# Side-chain replacements in an antibody Fv against a sand fly DM10 domain protein

The target was a DM10 domain-containing protein from sand flies (Phlebotominae), with the sequence: MQAINDPEKLIFVALAETDGGLEKRIFLHFYCHDNSIEMIDEKTRKPFLRRIRVDHLTKKDFYVGSRLLIFGRNINIIDYGDSKTKKEL

The starting binder was an antibody Fv with these heavy and light chains: VH: EVQLVQSGAEVKKPGASVKVSCKASGYTFTNYFMHWVRQAPGQGLEWIGGIFPLYDQTFYRRKFQGRVTMTADTSTSTVYMELSSLRSEDTAVYYCARDMSIFEIGMDYWGQGTLVTVSS VL: DVQVTQSPSSLSASVGDRVTITCRSSQSSDDISNYSYLSWYLHKPGKAPQLLIYEFDDRASGVPDRFSGSGSGTDFTLTISSLQPEDFATYYCQQYFGNTYTFGQGTKVEIK

The site centered on a largely basic target loop running from R45 to R53, together with F71 and several neighboring strand residues. The heavy chain covered target L49, I52 and F71 and formed a salt bridge with target R50. The light chain met target K46 and P47 and reached across to target K9, F27, H29 and I40.

Residues are numbered sequentially along each chain, and each variant was built on the template, meaning the best design up to that point. All structures and outcomes were computed predictions, untested by experiment.

## 1. Heavy S101E

Introducing heavy S101E gave no appreciable shift in predicted binding. The serine, in CDR-H3, had only grazed target R50, and the glutamate found no stable partner. An added negative charge apparently offered little without a contact to the basic loop. The template was unchanged.

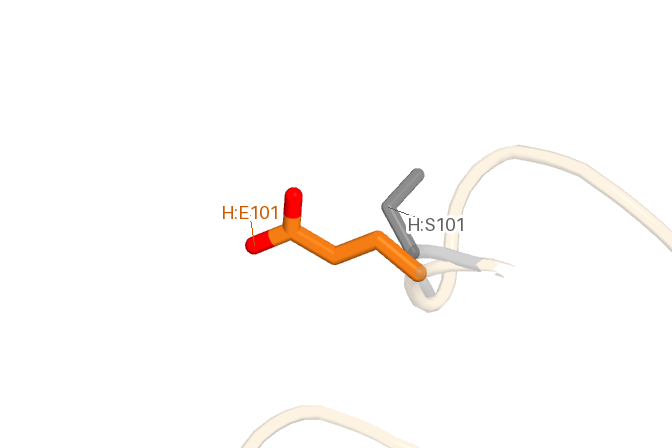
Heavy S101E is shown with the old side chain in gray and the new in orange; target residues, blue in the close-ups, are too distant to appear here. The close-ups each come from a single predicted structure, whose polar contacts are dashed; the discussion ignores those that don't recur across predictions.

## 2. Heavy Y55N

For the heavy Y55N variant, predicted affinity rose relative to the template. The CDR-H2 tyrosine had rested against target R53 and D55. Asparagine still lay against R53 and added hydrogen bonds involving both its own backbone and that of the arginine, while heavy Q57 also settled against R53. A small, neutral amide seemed to suit this exposed stretch of backbone. The variant became the template.

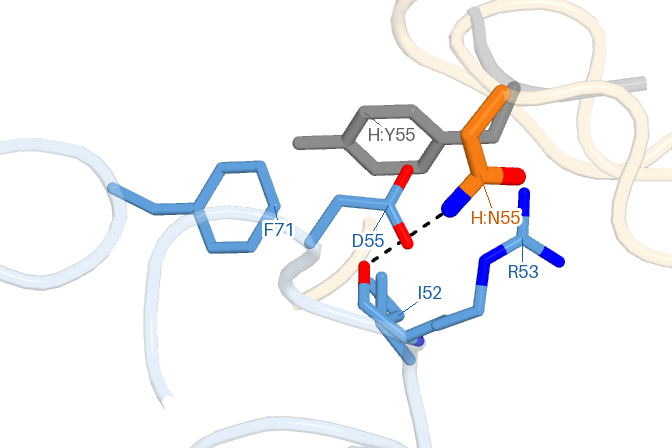
Heavy Y55N is shown with target I52, R53, D55 and F71.

## 3. Heavy L54I and light Y96L

When heavy L54I and light Y96L were introduced, binding was predicted to weaken. In CDR-H2, heavy L54 had brushed target F71, whereas isoleucine made no lasting contact. In CDR-L3, light Y96 had lain at the edge of target R50 and R51, and leucine stayed marginally in reach of R50 alone. These faint contacts did not explain the loss or assign it to either replacement. Neither was kept.

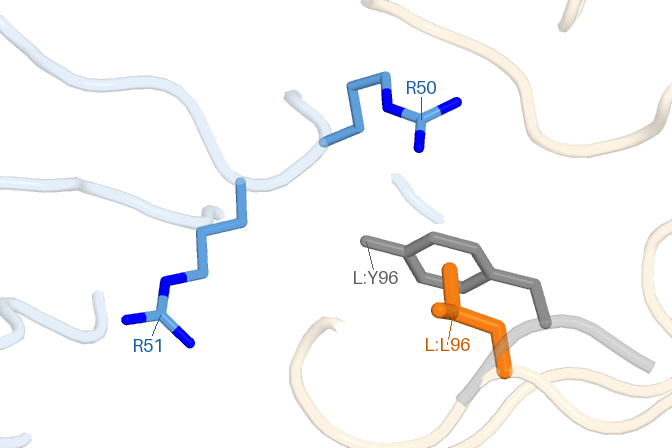
Light Y96L is shown with target R50 and R51.

## 4. Heavy I102L

Heavy I102L was evaluated for its effect on binding, and the prediction was unfavorable. This CDR-H3 isoleucine sat on the hydrophobic patch of target L49, I52 and F71, with its backbone hydrogen-bonded to that of target R50. Leucine preserved the bond but traded contact with I52 for contact with R50. Since the two side chains are isomers, shape probably accounted for the difference. The template kept isoleucine.

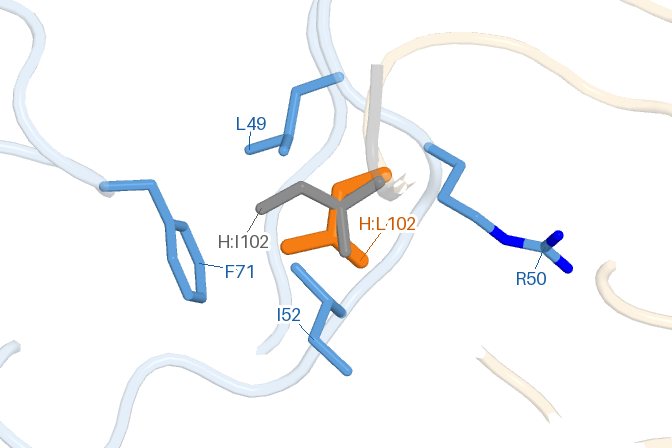
Heavy I102L is shown with target L49, R50, I52 and F71.

## 5. Heavy I102V and light S33R

The variant combining heavy I102V and light S33R was expected to bind about as well as the template. Valine, β-branched like isoleucine, retained target L49, I52 and the backbone bond, while heavy F52 took up the contact with target F71. In CDR-L1, the arginine kept a backbone hydrogen bond to target K9, met target I11 and formed a salt bridge with target D82. Both replacements may have been neutral, or their effects may have canceled. Neither was carried forward.

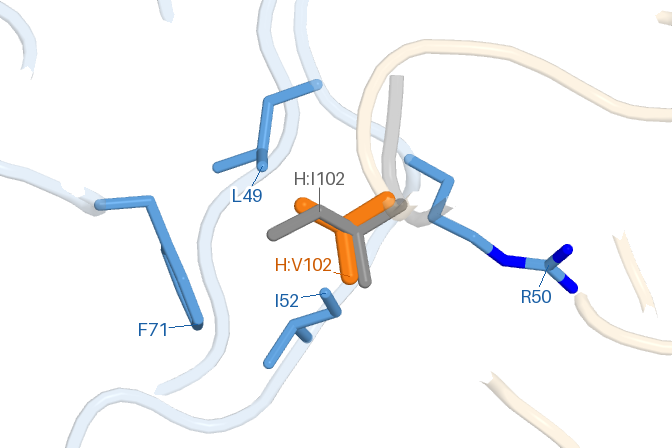
Heavy I102V is shown with target L49, R50, I52 and F71.

## 6. Heavy S101T and light Y101F

According to the prediction, heavy S101T with light Y101F made the binder no better or worse at holding the target. Threonine, like serine, merely skirted target R50. In CDR-L3, removing the tyrosine hydroxyl eliminated a hydrogen bond to the same arginine, which suggested that this bond contributed little. The template stood.

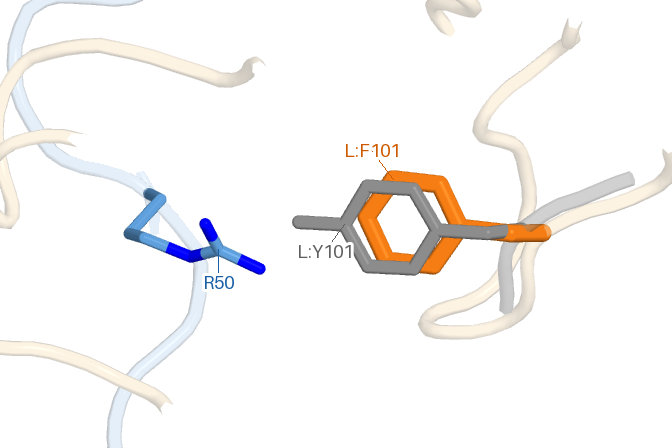
Light Y101F is shown with target R50.

## 7. Heavy N55Y and light Y96D

Introducing heavy N55Y and light Y96D produced a steep decline in predicted binding. The restored heavy-chain tyrosine lay against target R53, D55 and F71 but lacked the hydrogen bond to the R53 backbone. Light D96 scarcely reached target R50 and formed no salt bridge. Elsewhere, heavy I102 lost target I52, and light N99 lost target R51.

Reversing the gain of variant 2 probably explained part of the decline, although the aspartate's share was not isolated. Both replacements were discarded.

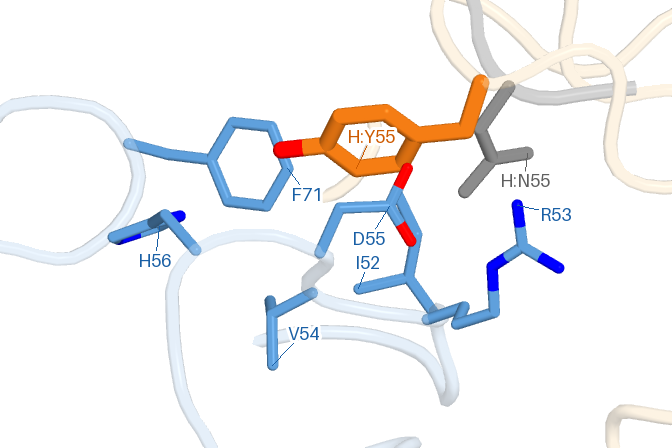
Heavy N55Y is shown with target I52 through H56 and F71.

## 8. Light Y96Q

For the light Y96Q variant, computed affinity fell below that of the template. Glutamine gave up the tyrosine's slight contacts with target R50 and R51. This single replacement showed that the position mattered despite having so little direct contact. One possibility was that the aromatic ring supported the surrounding binder loops. Tyrosine was retained.

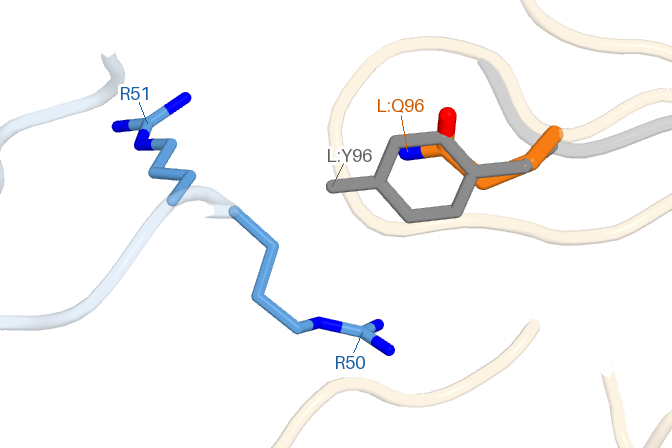
Light Y96Q is shown with target R50 and R51.

## 9. Heavy F33A

When heavy F33A was introduced, modeled binding weakened sharply. In the template, this CDR-H1 phenylalanine pressed against target R50 and I52. Alanine hardly reached R50, and heavy I102 also lost its hold on I52. Cutting the side chain back to a methyl group probably left the center of the interface underpacked. The replacement was dropped.

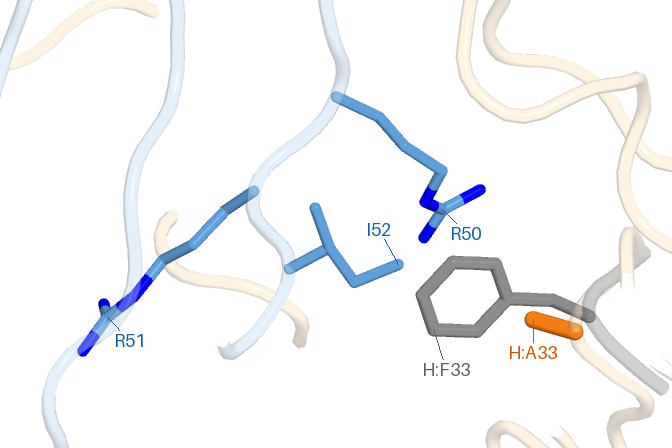
Heavy F33A is shown with target R50, R51 and I52.

## 10. Heavy I105E

Heavy I105E was assessed for its effect on binding, and the computed verdict was neutral. The CDR-H3 isoleucine had contacted target P47 and R50. Glutamate released P47 but stayed against R50 and formed a salt bridge with it. Lost hydrophobic contact and the cost of desolvating a carboxylate may have offset the new attraction. The template remained as it was.

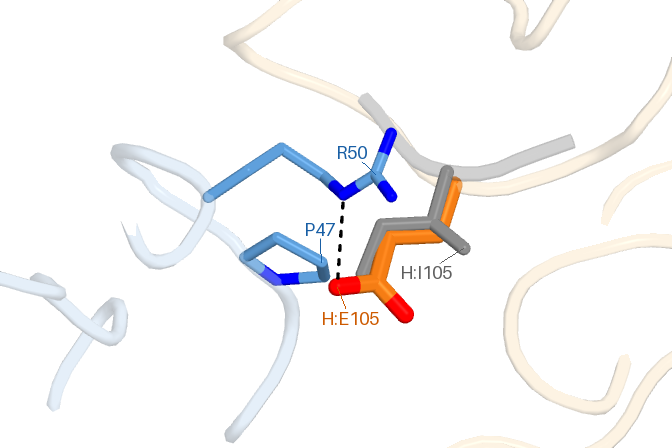
Heavy I105E is shown with target P47 and R50.

## 11. Light S33Y

As for the light S33Y variant, it was predicted to bind about the same as the template. The backbone hydrogen bond to target K9 persisted, and the ring added contact with target I11. Serine, arginine and tyrosine had all supported that bond, so this position seemed to act mainly through its backbone. Serine stayed.

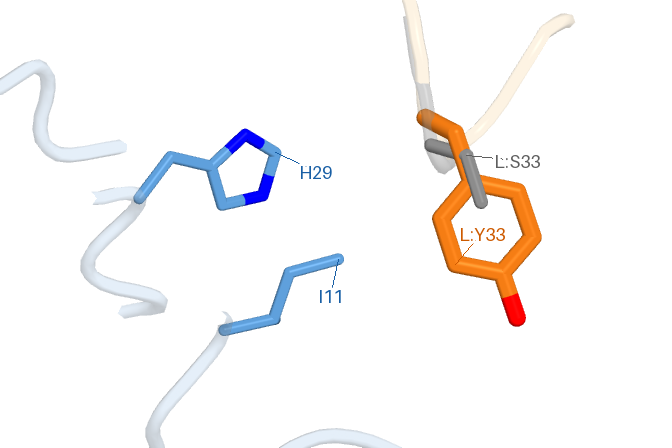
Light S33Y is shown with target I11 and H29.

## 12. Light Y101Q

According to the prediction, light Y101Q left the binder's hold on the target essentially unchanged. Glutamine lost the tyrosine's hydrogen bond to target R50 and made only glancing contact. Together with variant 6, this implied that neither the hydroxyl nor the ring was essential. The replacement was not adopted.

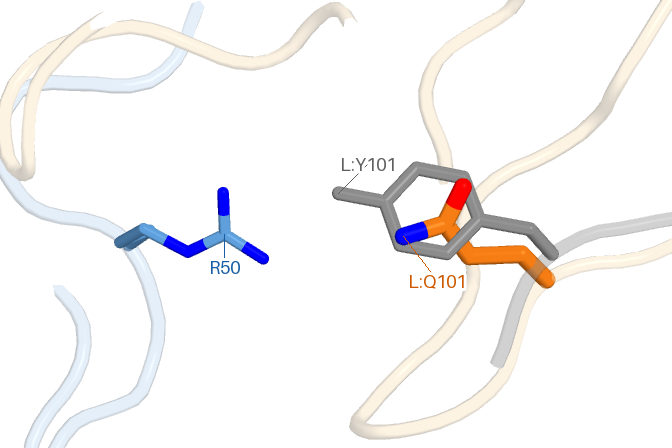
Light Y101Q is shown with target R50.

## 13. Light Y35N and light Y37L

Introducing light Y35N and light Y37L brought a decline in modeled binding. In CDR-L1, Y35 had covered target H29, I40 and R45, whereas asparagine made only faint contacts. Light Y37 had lain against target K46 and P47, and leucine kept only P47.

The changes extended to CDR-H3, where heavy I102 lost target I52 and its backbone bond to target R50, and heavy I105 lost P47. Removing both rings may have shifted how the Fv sat, but neither replacement could be blamed alone. Both were set aside.

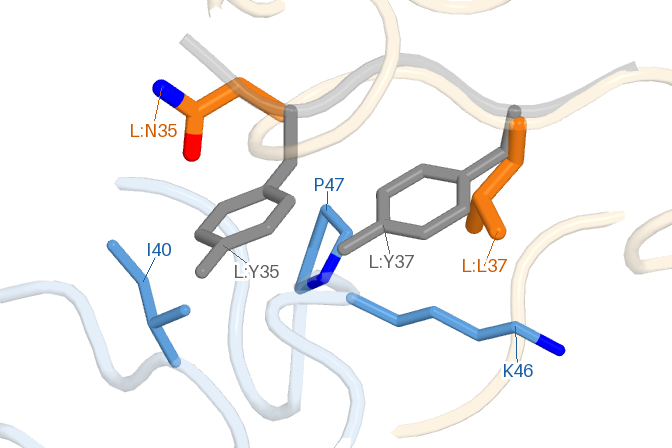
Light Y35N and Y37L are shown with target I40, K46 and P47, with the old binder overlaid on the new pose.

## 14. Heavy N55E

For the heavy N55E variant, predicted affinity dropped relative to the template. Glutamate lost the asparagine's hydrogen bonds and packing with target R53 and placed a negative charge near target D55. Heavy I102 also parted from target I52. Charge repulsion and the missing bonds probably both contributed, illustrating that a mostly basic site can have an acidic edge. Asparagine was retained.

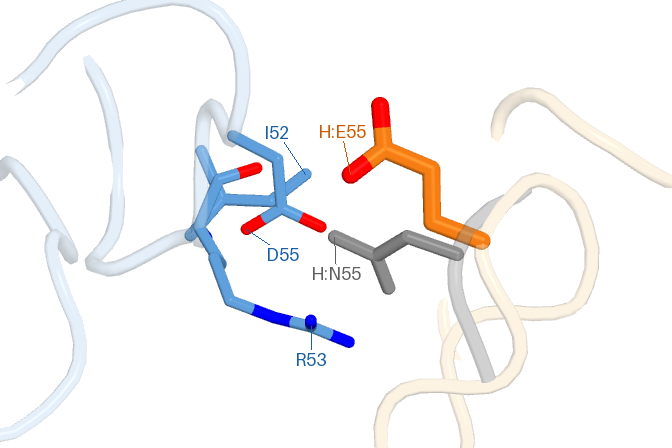
Heavy N55E is shown with target I52, R53 and D55.

## 15. Heavy F33W and light N34W

When heavy F33W and light N34W were introduced, binding was expected to weaken. Heavy W33 kept the phenylalanine's contact with target R50 but not with I52. Light N34, in CDR-L1, had grazed target K9, and tryptophan only skimmed target K9, H29 and I40, while light Y35 lost target R45. The added bulk apparently fitted poorly at one or both positions. The template was unchanged.

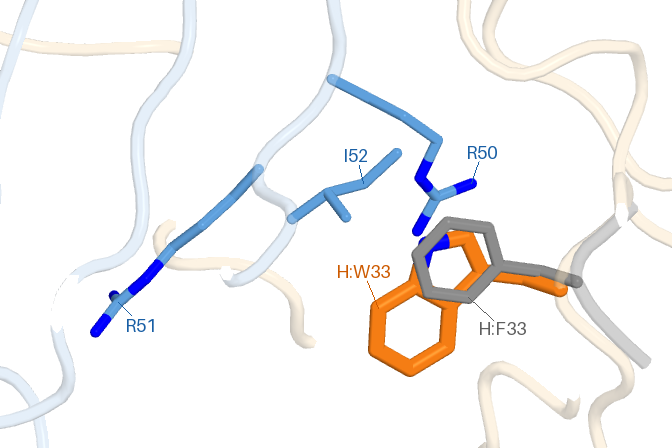
Heavy F33W is shown with target R50, R51 and I52.

## 16. Light Y35P

Light Y35P was evaluated for its effect on binding, and the prediction was favorable. Proline kept the tyrosine's contacts with target H29 and I40, although it no longer reached R45. The backbone of light I32 gained a hydrogen bond to H29, and heavy Q57 gained contact with target I52. Because proline restricts backbone rotation, it may have steadied CDR-L1 while still offering a nonpolar surface. This variant became the template.

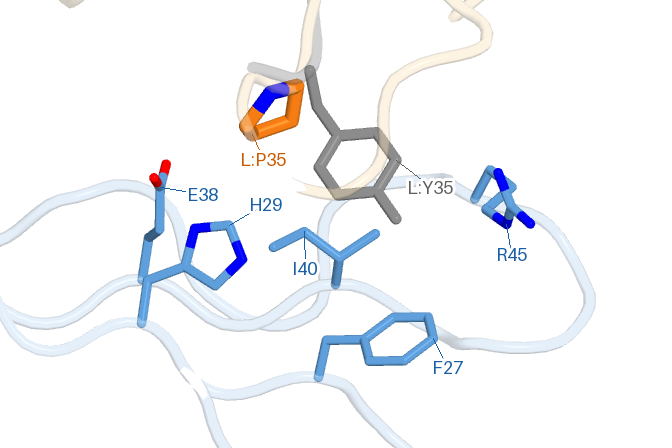
Light Y35P is shown with target F27, H29, E38, I40 and R45.

## 17. Heavy F33V and heavy D99E

The variant carrying heavy F33V and heavy D99E was predicted to bind better than the template. Valine stayed against target R50 but gave up I52, and the longer glutamate in CDR-H3 preserved the salt bridge with R50. Heavy F52 and F103 both gained contact with target F71, and light P35 met target E38, while heavy I105 lost R50.

A smaller hydrophobic residue and a longer acid may have fitted together better around the arginine, although neither replacement was examined alone. Both were carried forward.

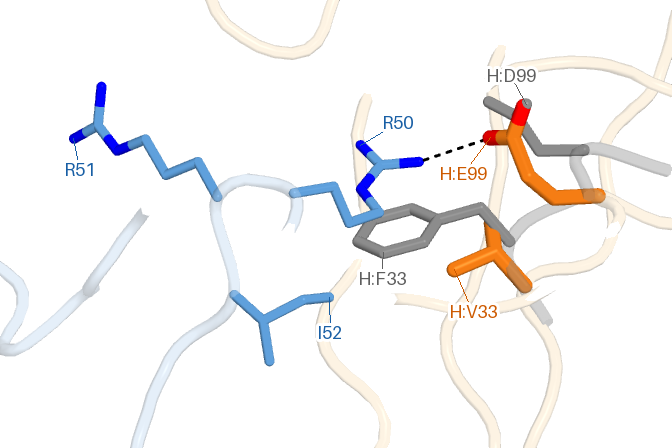
Heavy F33V and D99E are shown with target R50, R51 and I52.

## The final design and the target's preferences

Variant 17 was the best design overall, and its predicted binding was far better than that of the starting Fv. It carried heavy F33V, Y55N and D99E together with light Y35P.

Its sequences were: VH: EVQLVQSGAEVKKPGASVKVSCKASGYTFTNYVMHWVRQAPGQGLEWIGGIFPLNDQTFYRRKFQGRVTMTADTSTSTVYMELSSLRSEDTAVYYCAREMSIFEIGMDYWGQGTLVTVSS VL: DVQVTQSPSSLSASVGDRVTITCRSSQSSDDISNPSYLSWYLHKPGKAPQLLIYEFDDRASGVPDRFSGSGSGTDFTLTISSLQPEDFATYYCQQYFGNTYTFGQGTKVEIK

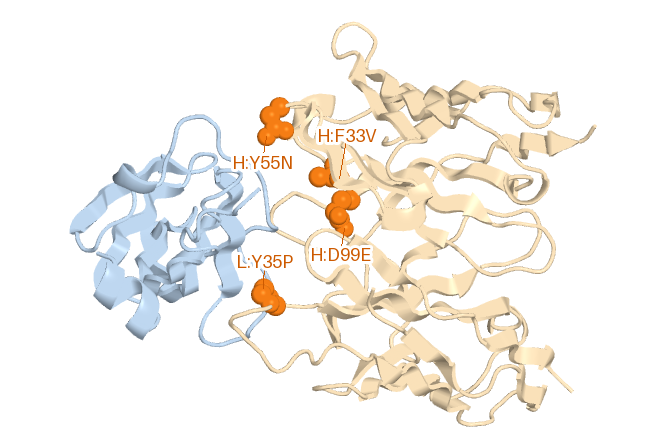
The final complex is shown with the target in pale blue, the binder in pale orange and the side chains that differ from the start as orange spheres.

At the center of the site, the predictions favored meeting target R50 with an acid at heavy 99 and a hydrophobic side chain at heavy 33, with glutamate and valine the best pair examined. They favored a β-branched residue at heavy 102, against target L49 and I52, and asparagine at heavy 55, bonded to the backbone of target R53. In the light chain, they preferred proline at 35, against target H29 and I40, and tyrosine at 96. Heavy F52 and F103 on target F71, and the salt bridges from light D57 and D58 to target K46, also formed part of the modeled interface but were never varied.

The predictions disfavored alanine at heavy 33, leucine at heavy 102, glutamate or tyrosine at heavy 55, and every variant lacking light Y96. They also went against paired tryptophans at heavy 33 and light 34, and against light Y35N combined with Y37L. Heavy 101 and 105 and light 33 and 101 tolerated the replacements tried without benefit, even when a new salt bridge formed. Overall, the predictions favored closely fitted side chains and hydrogen bonds to the target's backbone over added bulk or charge.